# Shaping a nanobody against a YkgJ family cysteine cluster protein

An arginine on a strand of the target, a bacterial YkgJ family cysteine cluster protein, offers both its backbone and its side chain to the nanobody's CDR3 loop. All structures and binding effects described here are computed, and none has been measured.

Target sequence: MDERLKDIVENLDSMKIGLDEPFKFHCMMCGKCCIHREDILLSPRDIYNMSKELGIKPEGLFERYCEVYIGPDSRVPIVRLKPRGSVKRCPLLKNRKCMVHKAKPTVCAMFPLGRCIVAVNPEEGLKDISKGQFQYIFNNPGCGDASETHTAREYLESFGIPVEDNFFLKWQQAVLDMGNFFRKIEKTVSNETMELIWRAAFIGLYLHYETEKDFMPQFDSNVKNFFDMLHSVFPEGGDKTVT

Starting nanobody: QVQLVESGGGLVQPGGSLRLSCAASGSDFSDSVFGWYRQAPGKQRELVAHITSSGKTKYADSVKGRFTISRDNAKNTVYLQMNSLKPEDTAVYYCNELQPPYRDSSPNNFIVIDSWGQGTQVTVSS

The predicted pose of the binder on its target:
């Protein structure tokens, strides 16, 4: 997983694609993107959308199809689709079709496109994710053919993905802030306390949604409530030893 | 707090040489990708060269064979050796540091954080 990401970052300038720049790709429904997958990571919005599509609660989606682990670098809970068997098969692949095709995870829907947030102001650096700009990339897939021509704008819109994705900005900011907080307090709290904090983040940020209500107001509330709780328990932002 | 400080710019005749330096502080230097960019008046900033954490290099076609990027992890410094300079190389040269995303990030939906220096002027004129 990290080797693919390292390669993308090292070649970013050659992979850049403008929103209206043409690229050629046509999915041949070969199923290759659904095997050898340990890296189908899910955002809270992905979990909400898939839960809604399948007509089940987020907790039920997680129990059946997902797993959570603590990122070795980020130190935050990461949710992924649970790889099955020796070939690491996506658990939502049935009869060569995706069970959640209309609501596939952002990672899957964007393929073969990628996206990152890049700092816009070189003098400030990027400490505030909301000031970053989206940079889209195209990397030649190992599948499909070149029979269709798209733009990144048209392709993303066809899957309902905003080209200016305010949720992604907010989520990446929350992940960054949470990771910084957790790395500090992990040094001072017991393992048992840290496990409780990680569990609270997982439940409160990934699972605590009603699919009958709009996602964004719930997400904003869940993030606020989680960080209010952290600051209440650790008033100095994790710099203070808690007894 | 990442800080990048460029030096080594100046006025040089066509065919001459300059060596730019970029001193980095407040970063995990050895894990970062560094680049030199340039911006001529009225033009957009363009990539000149970059060097990965493993030492792999890449150059713009216009400078290939004349410019060499290198890094010294012990000194936290990146260099651009510029030979056979031409008037079209006249620009402000900027050092850029690209911090990698967490290795546990999504492979196609992630953050890349960069930092920029203030720039150093290179002028090539007869």
């Amino acid at each position: 997983m990290d080797e693919r990401l390292k390669d993308i970052v090292e070649n970013l300038d050659s992979m850049k694609i403008g929103l209206d720049e043409p690229f050629k790709f046509h999915c041949m429904m070969c199923g290759k993107c659904c095997i050898h997958r340990e890296d189908i990571l899910l955002s809270p919005r992905d979990i909400y959308n898939m839960s809604k599509e399948l007509g089940i609660k987020p907790e039920g989606l997680f129990e059946r199809y997902c797993e959570v682990y603590i990122g070795p670098d980020s130190r935050v809970p990461i949710v992924r689709l649970k790889p099955r068997g020796s070939v690491k098969r996506c658990p939502l692949l049935k009869n060569r079709k995706c069970m959640v095709h209309k609501a596939k995870p952002t990672v899957c829907a964007m393929f073969p496109l990628g996206r990152c947030i890049v700092a816009v102001n070189p003098e400030e650096g990027l400490k505030d994710i909301s000031k970053g700009q989206f940079q889209y990339i195209f990397n030649n897939p190992g599948c499909g053919d070149a029979s269709e021509t798209h733009t990144a704008r048209e392709y993303l819109e066809s899957f309902g993905i905003p080209v200016e994705d305010n949720f992604f900005l907010k989520w990446q900011q929350a992940v960054l802030d949470m990771g910084n907080f957790f790395r500090k307090i992990e040094k001072t709290v017991s393992n048992e306390t840290m496990e409780l904090i990680w569990r609270a983040a997982f439940i409160g940020l990934y699972l605590h949604y009603e699919t009958e209500k709009d996602f964004m107001p719930q997400f904003d509330s869940n993030v606020k409530n989680f960080f209010d709780m952290l600051h209440s328990v650790f008033p100095e932002g994790g710099d203070k030893t808690v007894t | 707090q990442v800080q990048l400080v460029e030096s080594g710019g100046g006025l040089v005749q066509p065919g001459g040489s300059l060596r730019l330096s970029c001193a980095a502080s407040g970063s995990d230097f050895s894990d970062s990708v560094f680049g030199w960019y340039r911006q001529a008046p009225g033009k957009q900033r363009e990539l000149v060269a970059h060097i990965t954490s493993s030492g792999k290099t890449k150059y713009a076609d216009s400078v290939k064979g004349r410019f060499t990027i290198s890094r010294d992890n012990a000194k936290n410094t990146v260099y651009l050796q510029m030979n056979s300079l031409k008037p079209e190389d006249t620009a402000v040269y900027y050092c850029n540091e690209l911090q990698p995303p967490y290795r546990d990030s999504s492979p196609n939906n992630f953050i890349v954080i960069d930092s920029w220096g203030q720039g150093t002027q290179v002028t090539v004129s007869s």

Numbering is sequential along each chain, making that arginine Arg115.

## Step 1: T52S and I113T

Do T52S in CDR2 and I113T in CDR3 compromise recognition of the target?

Prediction: No, recognition is about the same. Both side chains shrink. Ser52 only grazes target Glu10, which threonine rested against, while Thr113 loses isoleucine's contact with target Leu126 and just reaches Ala119. New contacts from binder Ser106 and Pro107 may compensate. The starting design remains the running best.

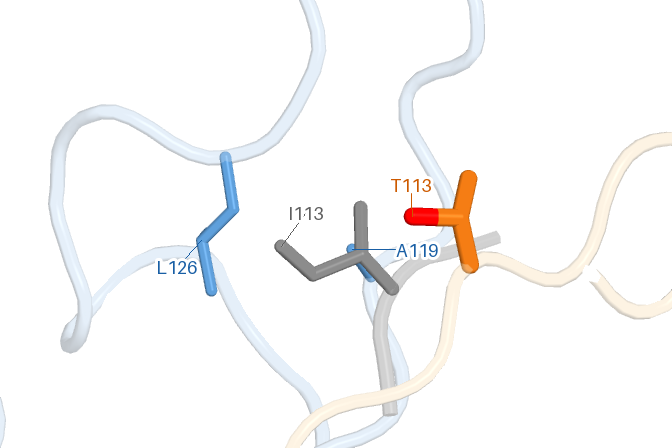
I113T near target Ala119 and Leu126, with the old side chain gray, the new one orange and target residues blue. Each close-up shows one of several predicted models, with close polar atoms joined by dashes; the discussion ignores those that don't recur across predictions.

## Step 2: R103L

True or false: compared with the running best, R103L in CDR3 changes binding very little.

Prediction: False; binding improves. Leucine gives up arginine's salt bridge to target Asp73 and its contact with Asp2, keeping the backbone hydrogen bond to Asp73. Those losses do not explain the gain, which may come from binder Pro100 settling against the target's hydrophobic Leu5 and Val9. R103L is carried forward.

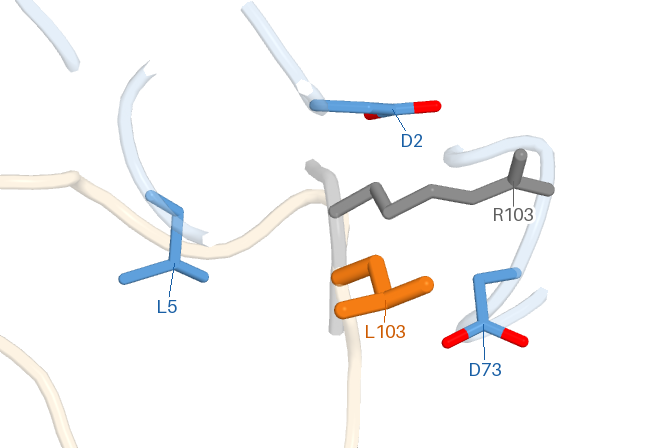
R103L beside target Asp2, Leu5 and Asp73.

## Step 3: L103F

Would L103F hurt the binder's grip on the target?

Prediction: No, binding should hold steady. Phenylalanine retains the backbone bond to target Asp73 and reaches Asp2 and Lys6, charged neighbours that may offer a hydrophobic ring little reward. Leu103 stays.

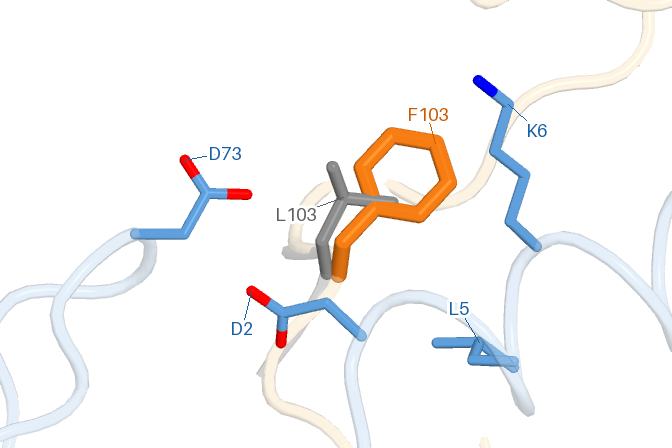
L103F with target Asp2, Leu5, Lys6 and Asp73.

## Step 4: D114L

How would D114L, near the end of CDR3, change the interaction?

Prediction: It would strengthen it. Like aspartate, leucine touches target Val118 and makes backbone hydrogen bonds with Ala119 and Asn121, but it also reaches Val120. A hydrophobic side chain probably suits these valines better than a charge does. D114L joins the running best.

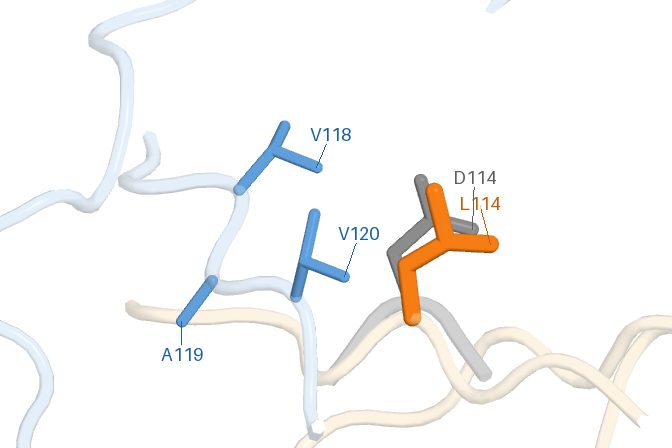
D114L alongside target Val118, Ala119 and Val120.

## Step 5: P101L and N109Q

Do P101L and N109Q, both in CDR3, compromise recognition?

Prediction: No, recognition improves. Binder position 101 trades target Leu176 for Leu126. Gln109 keeps asparagine's hydrogen bond to target Arg115 and its contacts with Met110 and Phe168, and its longer side chain also meets Thr106. Either mutation could be responsible, and both are kept.

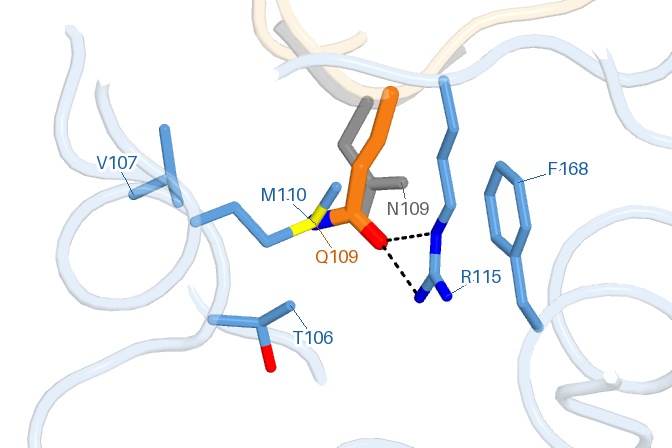
N109Q among target Thr106, Met110, Arg115 and Phe168.

## Step 6: P100V and L103R

True or false: the CDR3 pair P100V and L103R makes little difference to binding.

Prediction: False; binding improves. Val100 touches target Met1, whereas proline lay against Leu5 and Val9. Binder Leu103, by now beside target Ser74 and Leu176, gives way to an arginine that meets Met1 and restores the Asp73 salt bridge. Since removing this arginine helped earlier, its value may depend on the surrounding loop, or valine may supply the gain. Both mutations are carried forward.

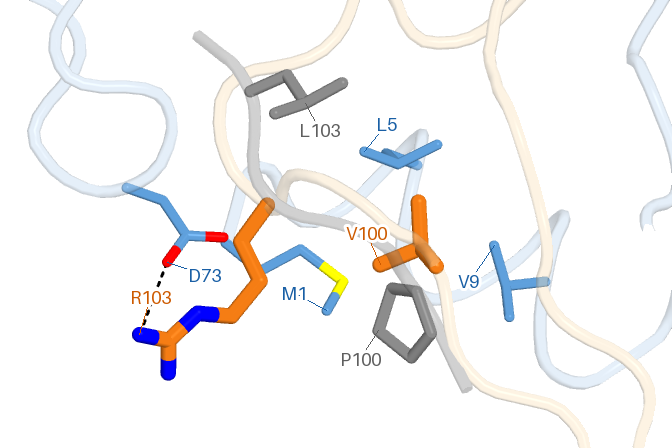
L103R and P100V near target Met1, Leu5, Val9 and Asp73, with the old binder laid onto the new pose.

## Step 7: L114Y

Would L114Y in CDR3 loosen the binder's hold?

Prediction: Yes, it would weaken binding greatly. Tyrosine preserves the backbone bonds and the contact with target Val118 but loses Val120, which aspartate also missed. Branched leucine may fit these valines better than a long aromatic side chain, though the contacts hardly explain so large a drop. Leu114 stays.

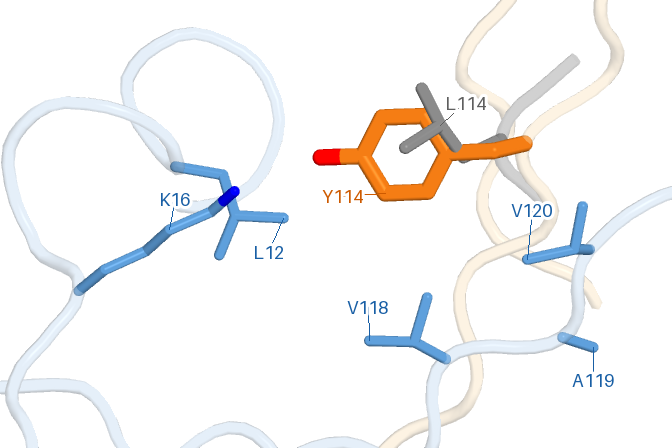
L114Y with target Leu12, Lys16, Val118 and Val120.

## Step 8: V100I

How would V100I in CDR3 alter the interaction?

Prediction: It likely wouldn't change it. Isoleucine leaves target Met1 for Leu5 and Val9, while binder Ile113 loses target Leu126. This looks like an even exchange of hydrophobic contacts, and Val100 is retained.

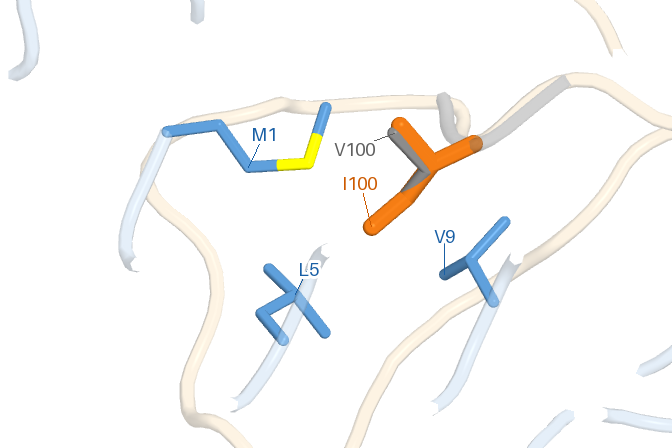
V100I beside target Met1, Leu5 and Val9.

## Step 9: S105V

Does S105V in CDR3 compromise recognition of the target?

Prediction: Yes, recognition suffers. Serine only brushes target Leu5 and Leu41, whereas valine lies against Ile78 and Val175. Meanwhile, binder Val100 and Arg103 lose target Met1, and binder Ser53 loses its hydrogen bond to target Glu10. Accommodating valine may pull the binder away from these partners. Ser105 stays.

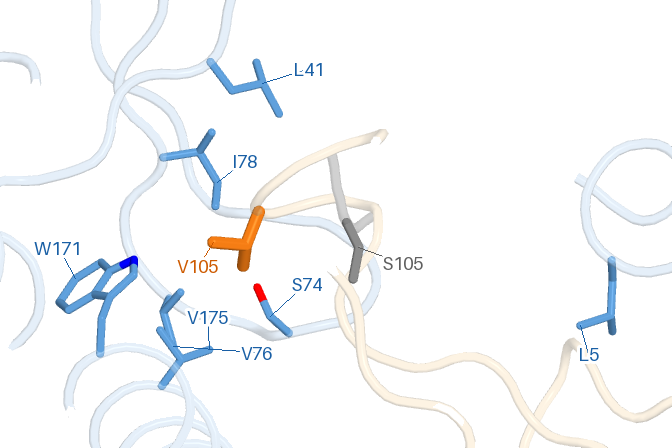
S105V among target Leu5, Leu41, Ile78 and Val175.

## Step 10: P107D

True or false: compared with the running best, P107D in CDR3 changes binding very little.

Prediction: True. Aspartate keeps proline's contacts with target Arg4 and Leu5 and adds Ile8, but brings its negative charge close to Asp2 and Asp39. Attraction to Arg4 may offset that repulsion. The running best keeps Pro107.

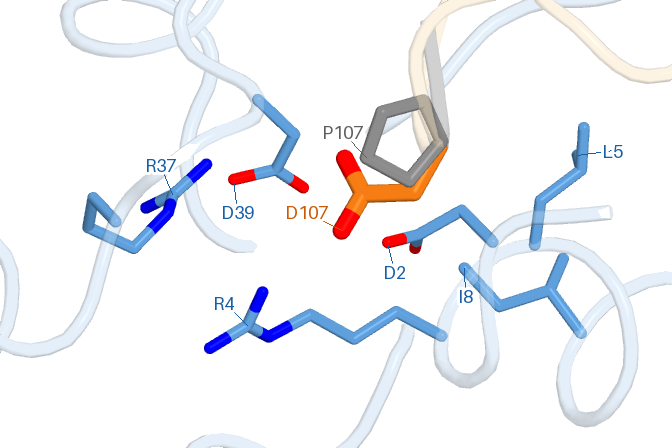
P107D near target Asp2, Arg4, Leu5, Ile8 and Asp39.

## Step 11: H50Y and F110W

Would H50Y in CDR2 together with F110W in CDR3 hurt the binder's grip?

Prediction: Yes, they would weaken binding. Either residue at position 50 scarcely reaches target Glu10. Trp110 keeps phenylalanine's backbone bonds to target Arg115 and Ile117 and its contacts with Ile8, Cys116 and Ile137, but loses Leu5. The larger ring may fit poorly, although its effect cannot be separated from that of H50Y. Neither is kept.

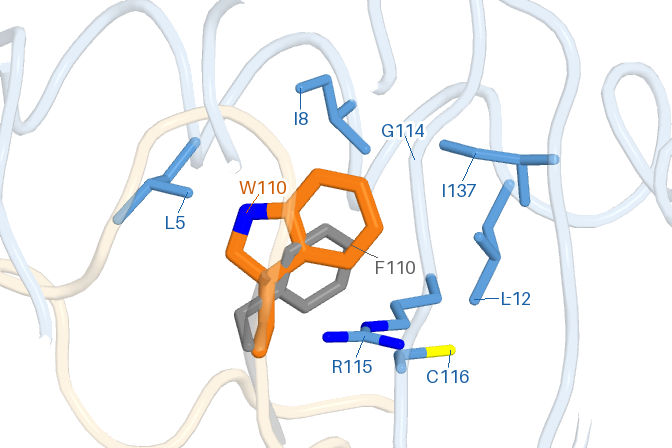
F110W among target Leu5, Ile8, Cys116 and Ile137.

## Step 12: S106D and N108Y

How would S106D and N108Y, both in CDR3, change the interaction?

Prediction: They would probably leave it much as it is. Asp106 touches target Leu41, as serine does. Tyr108 gives up asparagine's hydrogen bonds to the backbone of target Val107 and Leu113 but adds contacts with Arg4 and Ile8, perhaps a fair trade. Its backbone still pairs with target Arg115. Neither mutation is adopted.

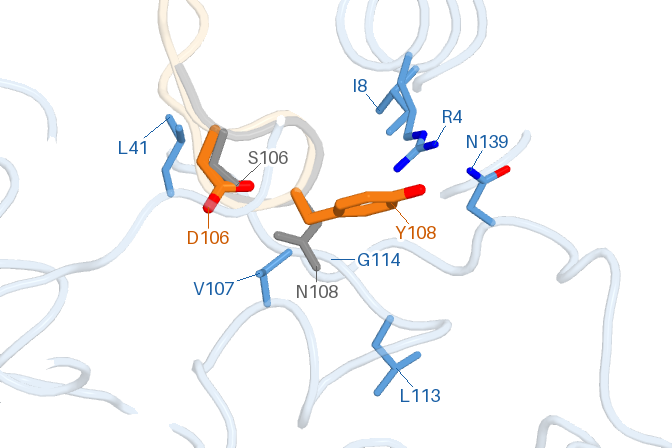
N108Y and S106D with target Arg4, Ile8, Leu41, Val107 and Leu113.

## Step 13: D104N and V112F

Do D104N and V112F in CDR3 compromise recognition?

Prediction: Yes, severely. Asp104 nestles into the target loop from Gly71 to Ser74, hydrogen bonding to the backbone of Asp73 and Ser74 and to the Ser74 side chain. Asn104 makes no lasting contact, possibly because this loop prefers a carboxylate's hydrogen bond acceptors. Phe112 keeps valine's backbone bonds but trades target Val118 for Val9, Leu12 and Cys116, and its bulk may displace CDR3. Either mutation could cause the loss, and both are dropped.

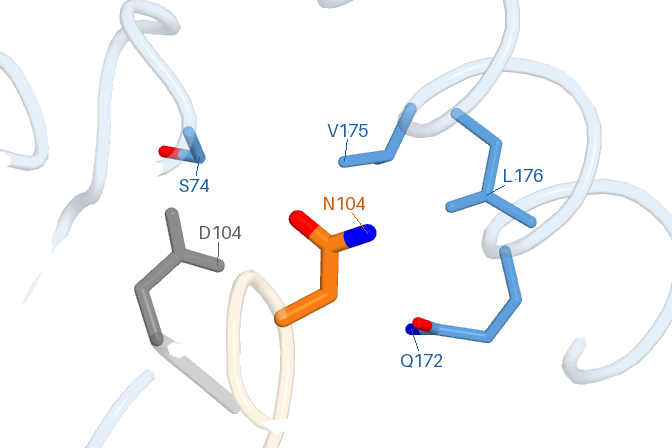
D104N with target Ser74, Gln172, Val175 and Leu176, the old binder laid onto the new pose.

## Step 14: R103K

True or false: R103K in CDR3 leaves binding nearly unchanged.

Prediction: True. Lysine keeps the contacts with target Met1 and Asp73 and the backbone bond to Asp73, but lacks the salt bridge. As with leucine earlier, that bridge appears dispensable. Arg103 stays.

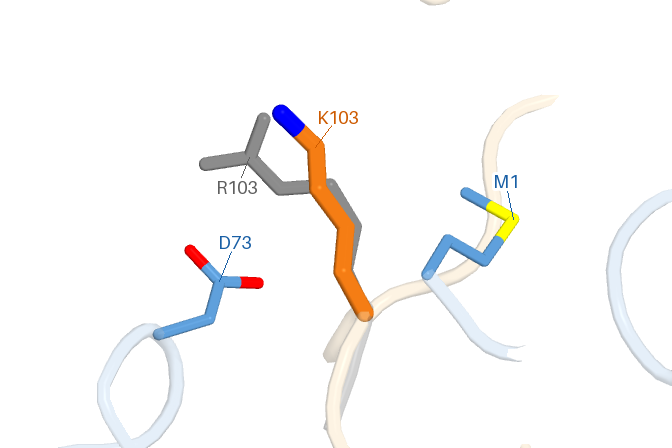
R103K beside target Met1 and Asp73.

## What does this target want from a binder?

The overall best is the design from step 6, predicted to bind far better than the start. It carries P100V, P101L, N109Q and D114L, with position 103 back at arginine.

Final nanobody: QVQLVESGGGLVQPGGSLRLSCAASGSDFSDSVFGWYRQAPGKQRELVAHITSSGKTKYADSVKGRFTISRDNAKNTVYLQMNSLKPEDTAVYYCNELQVLYRDSSPNQFIVILSWGQGTQVTVSS

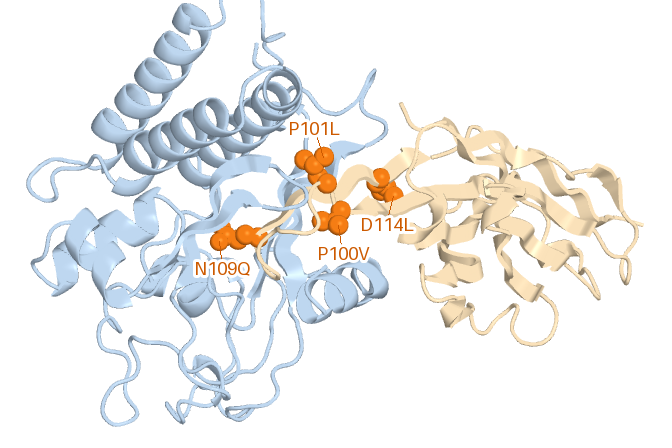
The final complex, with the target pale blue, the binder pale orange and side chains that differ from the start as orange spheres.

The predictions favor a CDR3 whose backbone, at positions 108, 110, 112 and 114, pairs with the target from Arg115 to Asn121. The clearest side-chain preference is leucine at 114, against target Val118 and Val120. Evidence from paired mutations also supports aspartate at 104 for the loop around target Ser74, glutamine at 109 beside target Arg115, phenylalanine at 110, compact valine at 112, and aliphatic residues at 100 and 101.

Binder position 103 accepts varied side chains, and 106 to 108 tolerate the changes tried. The predictions disfavor tyrosine or aspartate at 114, valine at 105, and the pairs H50Y with F110W and D104N with V112F.